# Minibinder substitutions against a Streptosporangiales carrier domain-containing protein

The target is a carrier domain-containing protein from Streptosporangiales.

Target sequence: MDQRTIEDLIIELVARDIRTDPESLRDRLEQTGDELPIDSLLAAEVVARLEAQCGVKLPTTAETARALRSVRDFAAIVLDLITAAARDQRVREGA

Starting binder: MSEELKRRIKEVEIFFGEPDGYLINFIEKKLKEGASKEEIIEALLEKKREKLDKRGISEESKETYLDLFKRFLEGLLSQ

Structure prediction before any mutation:
């Protein structure tokens, strides 16, 4: 799982809810500096689906709240959580 | 209330679409009145639920939104 794959997942989830083509959304994000066209209600739905699909829980910090409006920053948080979870599992199993 | 906490609350206000200063002022007032963190969170969730009820949002969507709002409020007020 890499940054681009997670970005694509977020784009698919958002595009479905705003009823637009994922490629059109991707093009728009490239023009607008990665700003997701979502309100907090849609953001909560996307977070819930992403947490379930990726098996993570986003930290509930002010940094996260700020980051959730950018597809790049959102995906970066998710990637860090997946990577950290994988590392922690290896440490427990390797003891 | 510390300036760091006020900054953190502000980011949550922006994300959840609360009026500028609403969460900061509500939390500060309730803390001065001696309310517990749990009481403050419950009051804010009740107010948010009332707003969502007016929008006709499905029960599932309301619970999803309120769960996330609660998580962020707990992050702000828990040590």
């Amino acid at each position: 799982m890499d940054q681009r794959t997670i970005e694509d997942l977020i784009i698919e989830l958002v595009a479905r809810d705003i009823r637009t083509d994922p490629e059109s959304l991707r093009d728009r994000l490239e023009q607008t500096g990665d700003e997701l066209p979502i309100d907090s209600l849609l953001a909560a739905e996307v977070v819930a689906r992403l947490e379930a699909q990726c098996g993570v829980k986003l930290p509930t910090t002010a940094e996260t709240a700020r980051a959730l409006r950018s597809v790049r920053d959102f995906a970066a948080i998710v990637l860090d959580l997946i990577t950290a979870a994988a590392r922690d599992q290896r440490v427990r199993e390797g003891a | 209330m510390s300036e760091e906490l006020k900054r953190r609350i502000k980011e949550v206000e922006i994300f959840f679409g609360e009026p500028d200063g609403y969460l900061i002022n509500f939390i500060e007032k309730k803390l001065k009145e001696g309310a517990s963190k749990e009481e403050i969170i419950e009051a804010l969730l009740e107010k948010k639920r009332e707003k969502l009820d007016k929008r006709g949002i499905s029960e599932e969507s309301k619970e999803t939104y309120l769960d996330l709002f609660k998580r962020f409020l707990e992050g702000l007020l828990s040590q």

All structures and effects on binding described here are computed predictions, not measurements.

## F15→L, Y65→N, G75→N

Binder F15, in helix 1, rests against target A43, A65 and L68. In helix 4, Y65 hydrogen-bonds to target S40 and touches L41 and A44, while G75 grazes target T60.

The mutant is predicted to bind more tightly and becomes the current lead. L15 keeps target A65 and L68, N65 hydrogen-bonds to both the side chain and backbone of target S40, and N75 meets target T60 and T61. Binder I14 and F16 also gain target R69 and S40, respectively. Smaller side chains at 15 and 65 may let the helices settle closer, though no substitution can be credited alone.

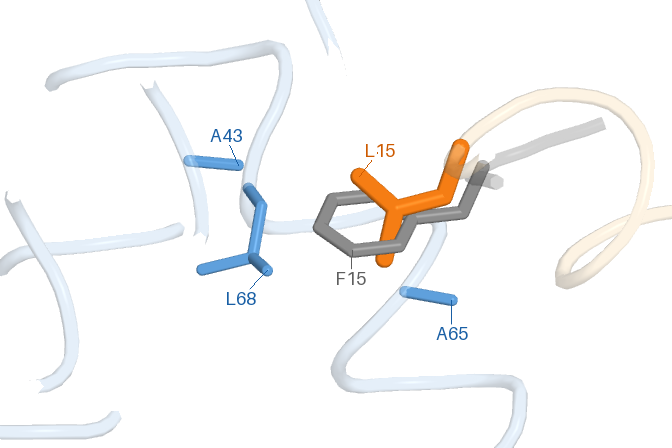
F15→L beside target A43, A65 and L68, with the old side chain gray, the new one orange and target residues blue. Dashes in these pictures mark polar contacts in a single prediction; some don't hold up in repeat predictions, and the text doesn't count them.

## K29→R, E60→R

Neither binder K29 (helix 2) nor E60 (helix 4) makes steady contact with the target.

Predicted binding is essentially unchanged, so the current lead stays. R29 remains out of contact and R60 only brushes target E45, probably too little to matter.

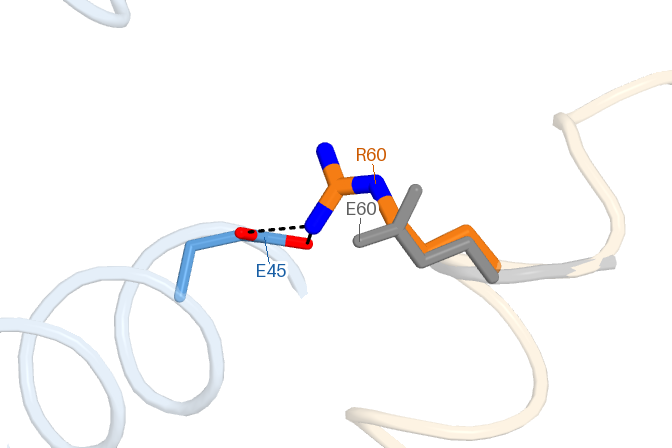
E60→R with target E45.

## I14→K, L15→R, N75→L

Binder I14 lies against target R69, L15 against target A65 and L68, and N75 against target T60 and T61.

The modelled interaction gets much weaker, and no reliable complex emerges. Likely causes are a charge forced into a nonpolar patch at 15 and repulsion between K14 and target R69.

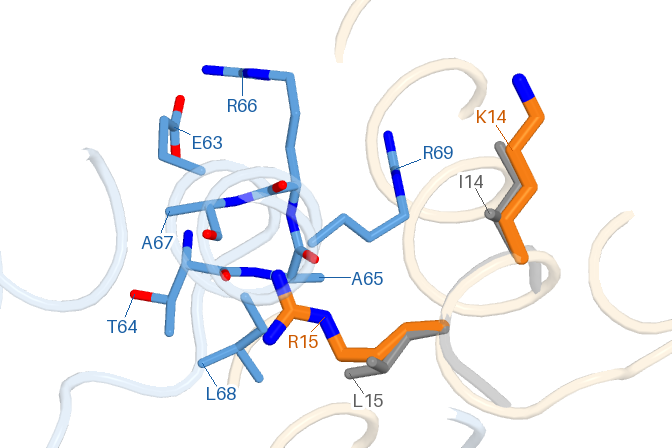
L15→R and I14→K overlaid on the current lead's pose, near target A65, L68 and R69.

## R8→Q, S61→K

Binder R8, in helix 1, touches target A62. S61, in helix 4, hydrogen-bonds to target E45.

This pair is predicted to boost binding and is carried forward. Q8 still touches target A62, K61 only skims target L41 and E45, and binder F72 loses target T64. These contacts do not explain the gain, although moving positive charge away from target R66 and toward E45 could help.

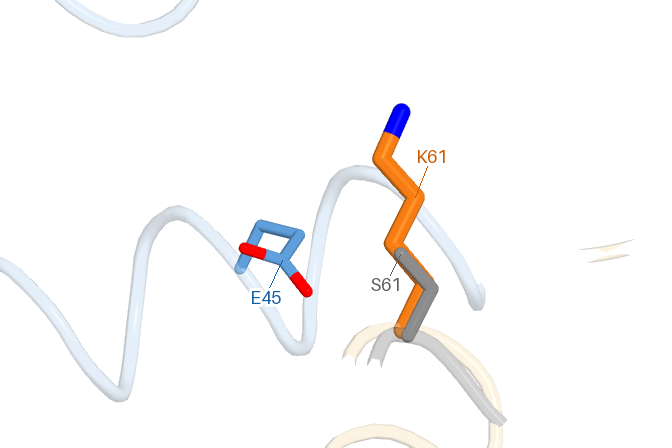
S61→K with target E45.

## V12→T, I57→R, F72→D

Binder V12, in helix 1, grazes target A65, and the loop residue I57 leans on target L41. F72, in helix 4, covers target T60, T61 and A65.

The mutant is predicted to bind far worse, with no dependable pose. Replacing two hydrophobic contacts with charges probably costs too much, especially where aspartate takes the place of a broad ring.

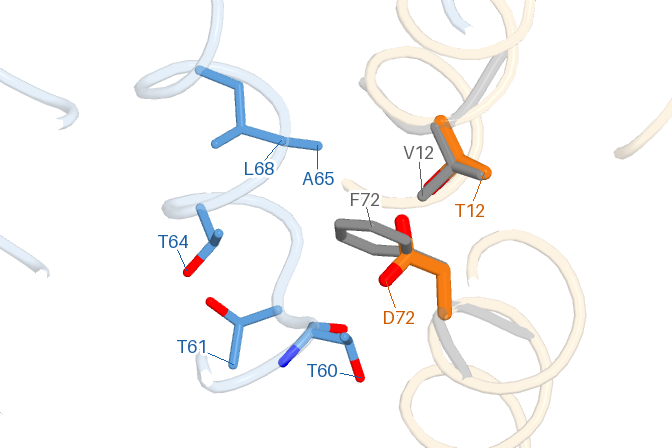
F72→D and V12→T overlaid on the current lead's pose, near target T60, T61, T64 and A65.

## V12→F, T64→L

Binder V12 hardly reaches target A65, while T64, in helix 4, sits against target A44 and E45.

The modelled interaction gets weaker. F12 reaches target T61, A62 and A65, but L64 keeps only target E45, and binder L68 loses target V47. The added bulk may shift the helices, so that new contacts come at the expense of existing ones.

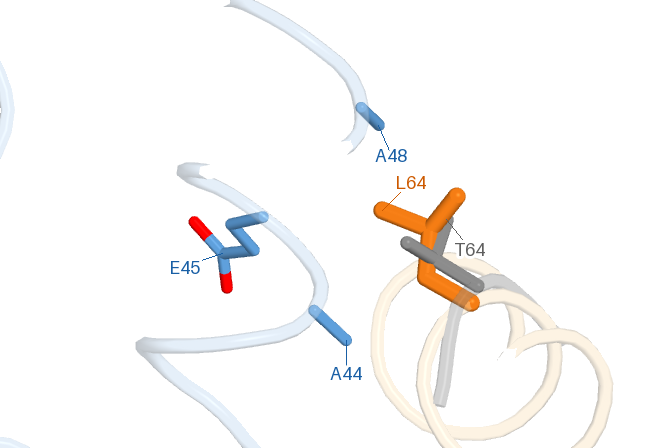
T64→L with target A44, E45 and A48.

## E11→D, K61→R, F72→N

Binder E11, in helix 1, touches target A62 and R66 and forms a salt bridge with R69. K61 skims target L41 and E45, and F72 covers target T60, T61 and A65.

These substitutions are predicted to diminish binding sharply, leaving the pose uncertain. Aspartate may be too short to reach the target arginines, and asparagine cannot supply the nonpolar surface of F72.

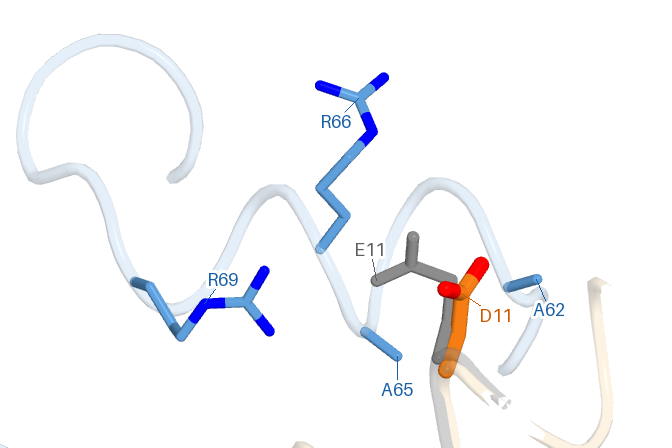
E11→D overlaid on the current lead's pose, near target A62, R66 and R69.

## I14→M, L68→V, R71→K

Binder I14 touches target R69, and L68, in helix 4, rests on target A44 and V47. Nearby, R71 forms a salt bridge with target E51, hydrogen-bonds to the backbone of L58 and, through its own backbone, to T60. It also lies against target T60 and the like-charged K57.

The mutant is predicted to bind much more weakly. M14 keeps target R69, but V68 reaches only target A44 and K71 only target T60. Binder N65 loses its bond to the target S40 side chain, and a few packing gains elsewhere do not compensate. Lysine keeps the charge but apparently cannot bridge target E51 and L58 as arginine's branched tip does.

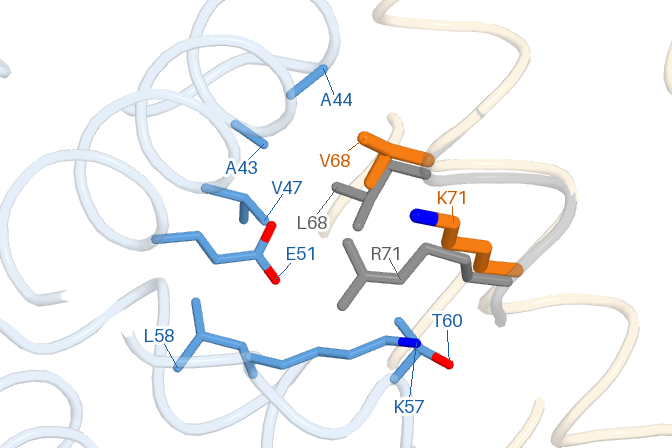
R71→K and L68→V with target A44, V47, E51, L58 and T60.

## Q8→M, F72→L

Binder Q8 touches target A62, and F72 spans target T60, T61 and A65.

Here the modelled interaction gets far weaker. M8 keeps its contact, but L72 misses target T61. Binder T64 and L68 also lose target E45 and V47, respectively. Hydrophobicity alone seems insufficient at 72, where the ring's shape may help seat helix 4.

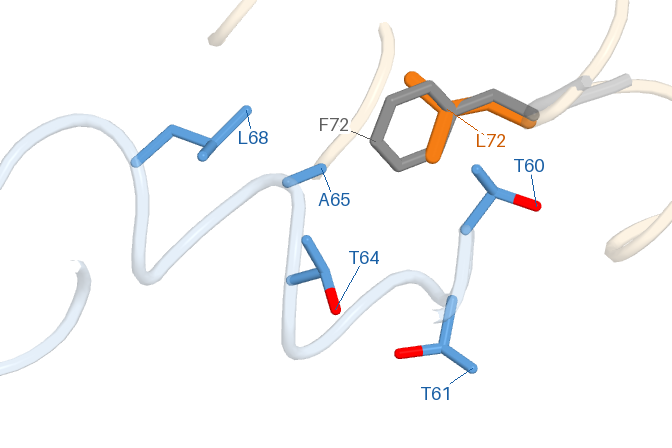
F72→L with target T60, T61, T64 and A65.

## E11→F, R71→F

Binder E11 pairs with target R69, while R71 links target E51, L58 and T60.

The mutant is predicted to bind much worse and has no trustworthy pose. Phenylalanine can form neither salt bridge, so two polar anchors are probably lost at once.

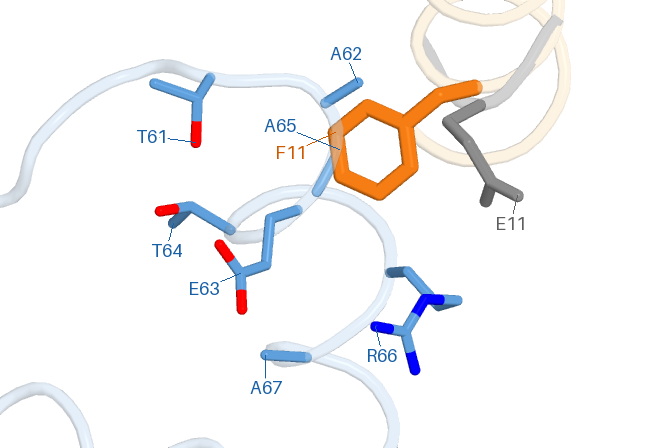
E11→F overlaid on the current lead's pose, near target A62, A65 and R66.

## L15→Q, L52→F, L68→A

Binder L15 touches target A65 and L68, and L52, in helix 3, grazes target L41. Binder L68 lies on target A44 and V47.

Predicted binding falls steeply, and the binder's placement becomes unreliable. A polar group at 15 and a lone methyl at 68 likely strip much of the hydrophobic center. The role of F52 is unclear.

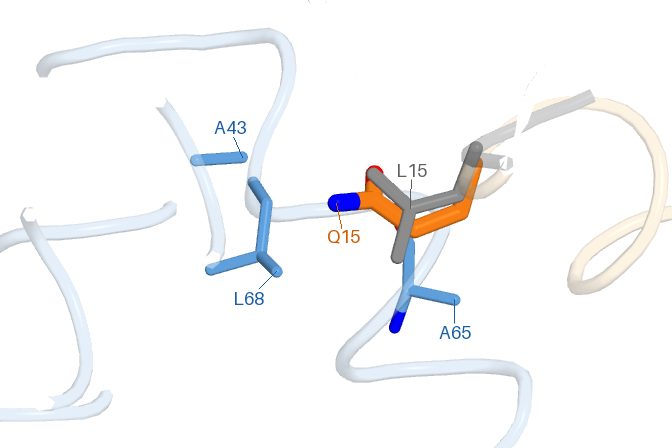
L15→Q with target A43, A65 and L68.

## Q8→G, R71→V

Binder Q8 meets target A62, and R71 holds its network around target E51, L58 and T60.

The pair is predicted to diminish binding greatly, and no well-defined complex results. Valine cannot make arginine's side-chain bonds, and glycine may destabilize helix 1.

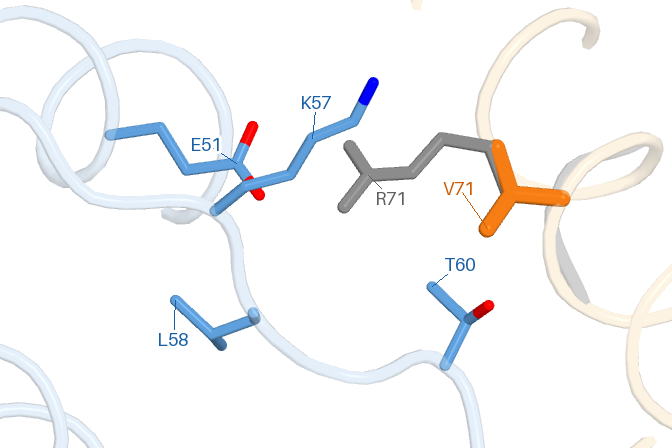
R71→V overlaid on the current lead's pose, near target E51, K57, L58 and T60.

## V12→A, L52→E

Binder V12 and L52 make only glancing contact, with target A65 and L41, respectively.

The mutant is predicted to bind far more weakly. A12 loses steady contact, while E52 still grazes target L41. Binder E11 gains a salt bridge to target R66, but binder T64, N65 and L68 each lose a contact. These distant losses suggest that V12 or L52 supports the binder's own packing.

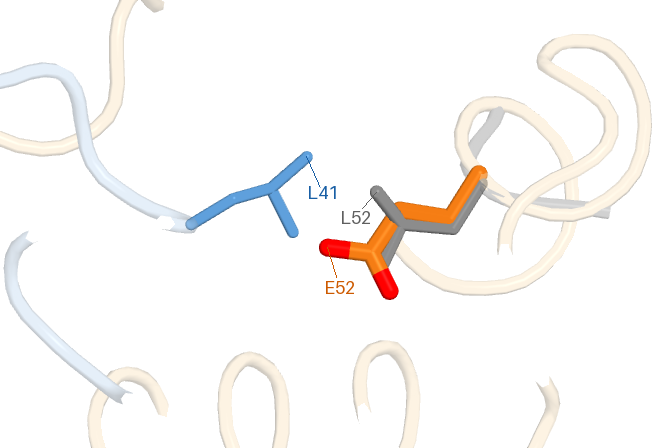
L52→E with target L41.

## Q8→E, V12→F, F72→W

Binder Q8 touches target A62, V12 grazes target A65, and F72 covers target T60, T61 and A65.

The modelled interaction weakens greatly. E8 keeps target A62, F12 has no steady contact, and W72 trades target T61 for T64. Binder F16 gains a hydrogen bond to target S40, but N65 and R71 each lose one, and N75 leaves target T61. The larger rings may push helix 4 out of position.

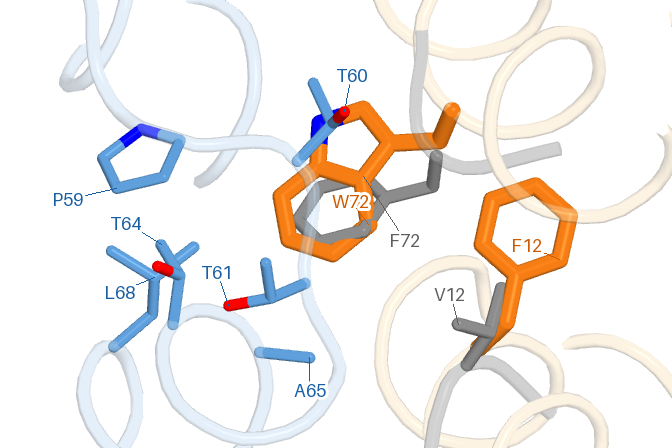
F72→W and V12→F with target T60, T61, T64 and A65.

## F16→Y, L68→V

Binder F16, in helix 1, touches target S40, and binder L68 touches target A44 and V47.

This mutant is predicted to bind far worse. Y16 keeps target S40, while V68 again reaches only target A44. Valine's shorter reach and poorer fit in helices may be responsible, though a cost from the tyrosine hydroxyl cannot be excluded.

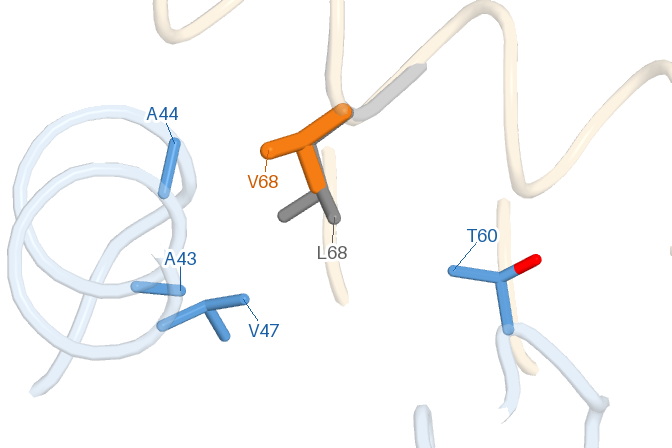
L68→V with target A43, A44 and V47.

## E60→R, T64→L

Binder E60 now just grazes target E45, and T64 rests on target A44 and E45.

The modelled interaction gets stronger, and the mutant becomes the current lead. R60 forms a salt bridge with target E45 despite the nearby target R49, and L64 lies against E45. Binder E11 adds a salt bridge to target R66 and F72 regains target T64, although binder L68 loses target V47. Relieving acid–acid repulsion plausibly helps. Neither substitution appeared in an improved mutant earlier, so the benefit may depend on their pairing or on the surrounding sequence.

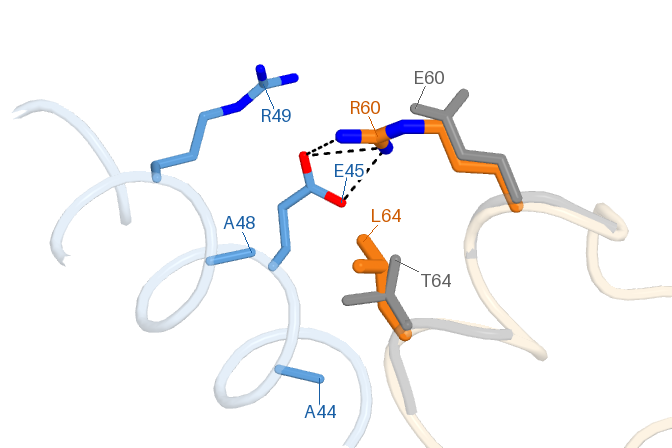
T64→L and E60→R with target A44, E45, A48 and R49.

## L15→M, L64→F

Binder L15 touches target A65 and L68, and L64 touches target E45.

The substitutions are predicted to diminish binding substantially. M15 keeps both contacts, F64 adds target A44 and A48, and binder L68 regains target V47, while F72 loses target T64. The contacts give no clear explanation, though the ring may crowd the interface.

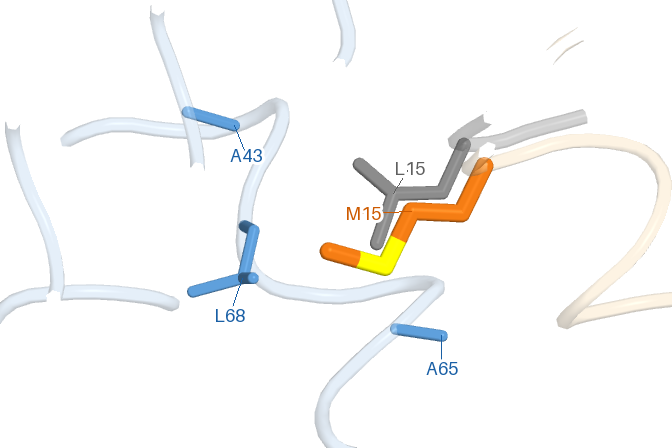
L15→M with target A43, A65 and L68.

## What the target wants from a binder

The best design carries R8→Q, F15→L, E60→R, S61→K, T64→L, Y65→N and G75→N. It has a confidently modelled interface and is predicted to bind far more tightly than the starting binder.

Final binder: MSEELKRQIKEVEILFGEPDGYLINFIEKKLKEGASKEEIIEALLEKKREKLDKRGISERKKELNLDLFKRFLENLLSQ

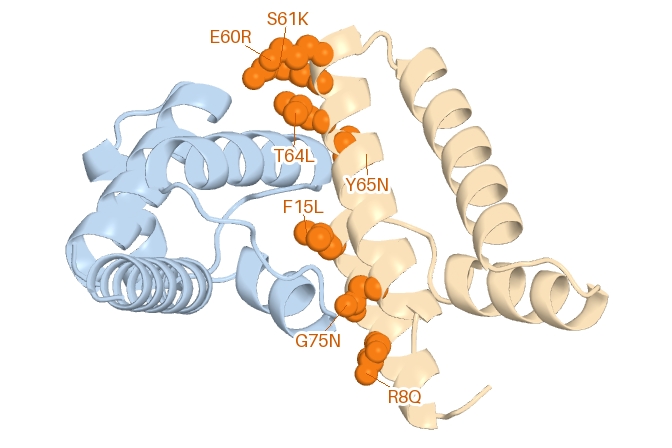
The final complex, with the target pale blue, the binder pale orange and side chains that differ from the start as orange spheres.

The predictions favor a closely fitted nonpolar center, with binder L15 on target A65 and L68, binder L68 on target A44, and binder F72 across target T60, T61, T64 and A65. Around it they favor long, charged side chains: binder E11 for target R66 and R69, binder R71 for target E51 and the L58 backbone, and binder R60, alongside L64, for target E45. Small amides suit the polar edges, with binder N65 at target S40 and binder N75 at target T60 and T61.

The predictions argue against polar residues at binder positions 15 and 72, shorter side chains at 68, and any tested replacement of E11 or R71. Mutants with extra bulk at 12, a ring at 64 or changes to the barely contacting V12 and L52 also score poorly. Because substitutions are always tested in groups, these preferences are inferences about each position.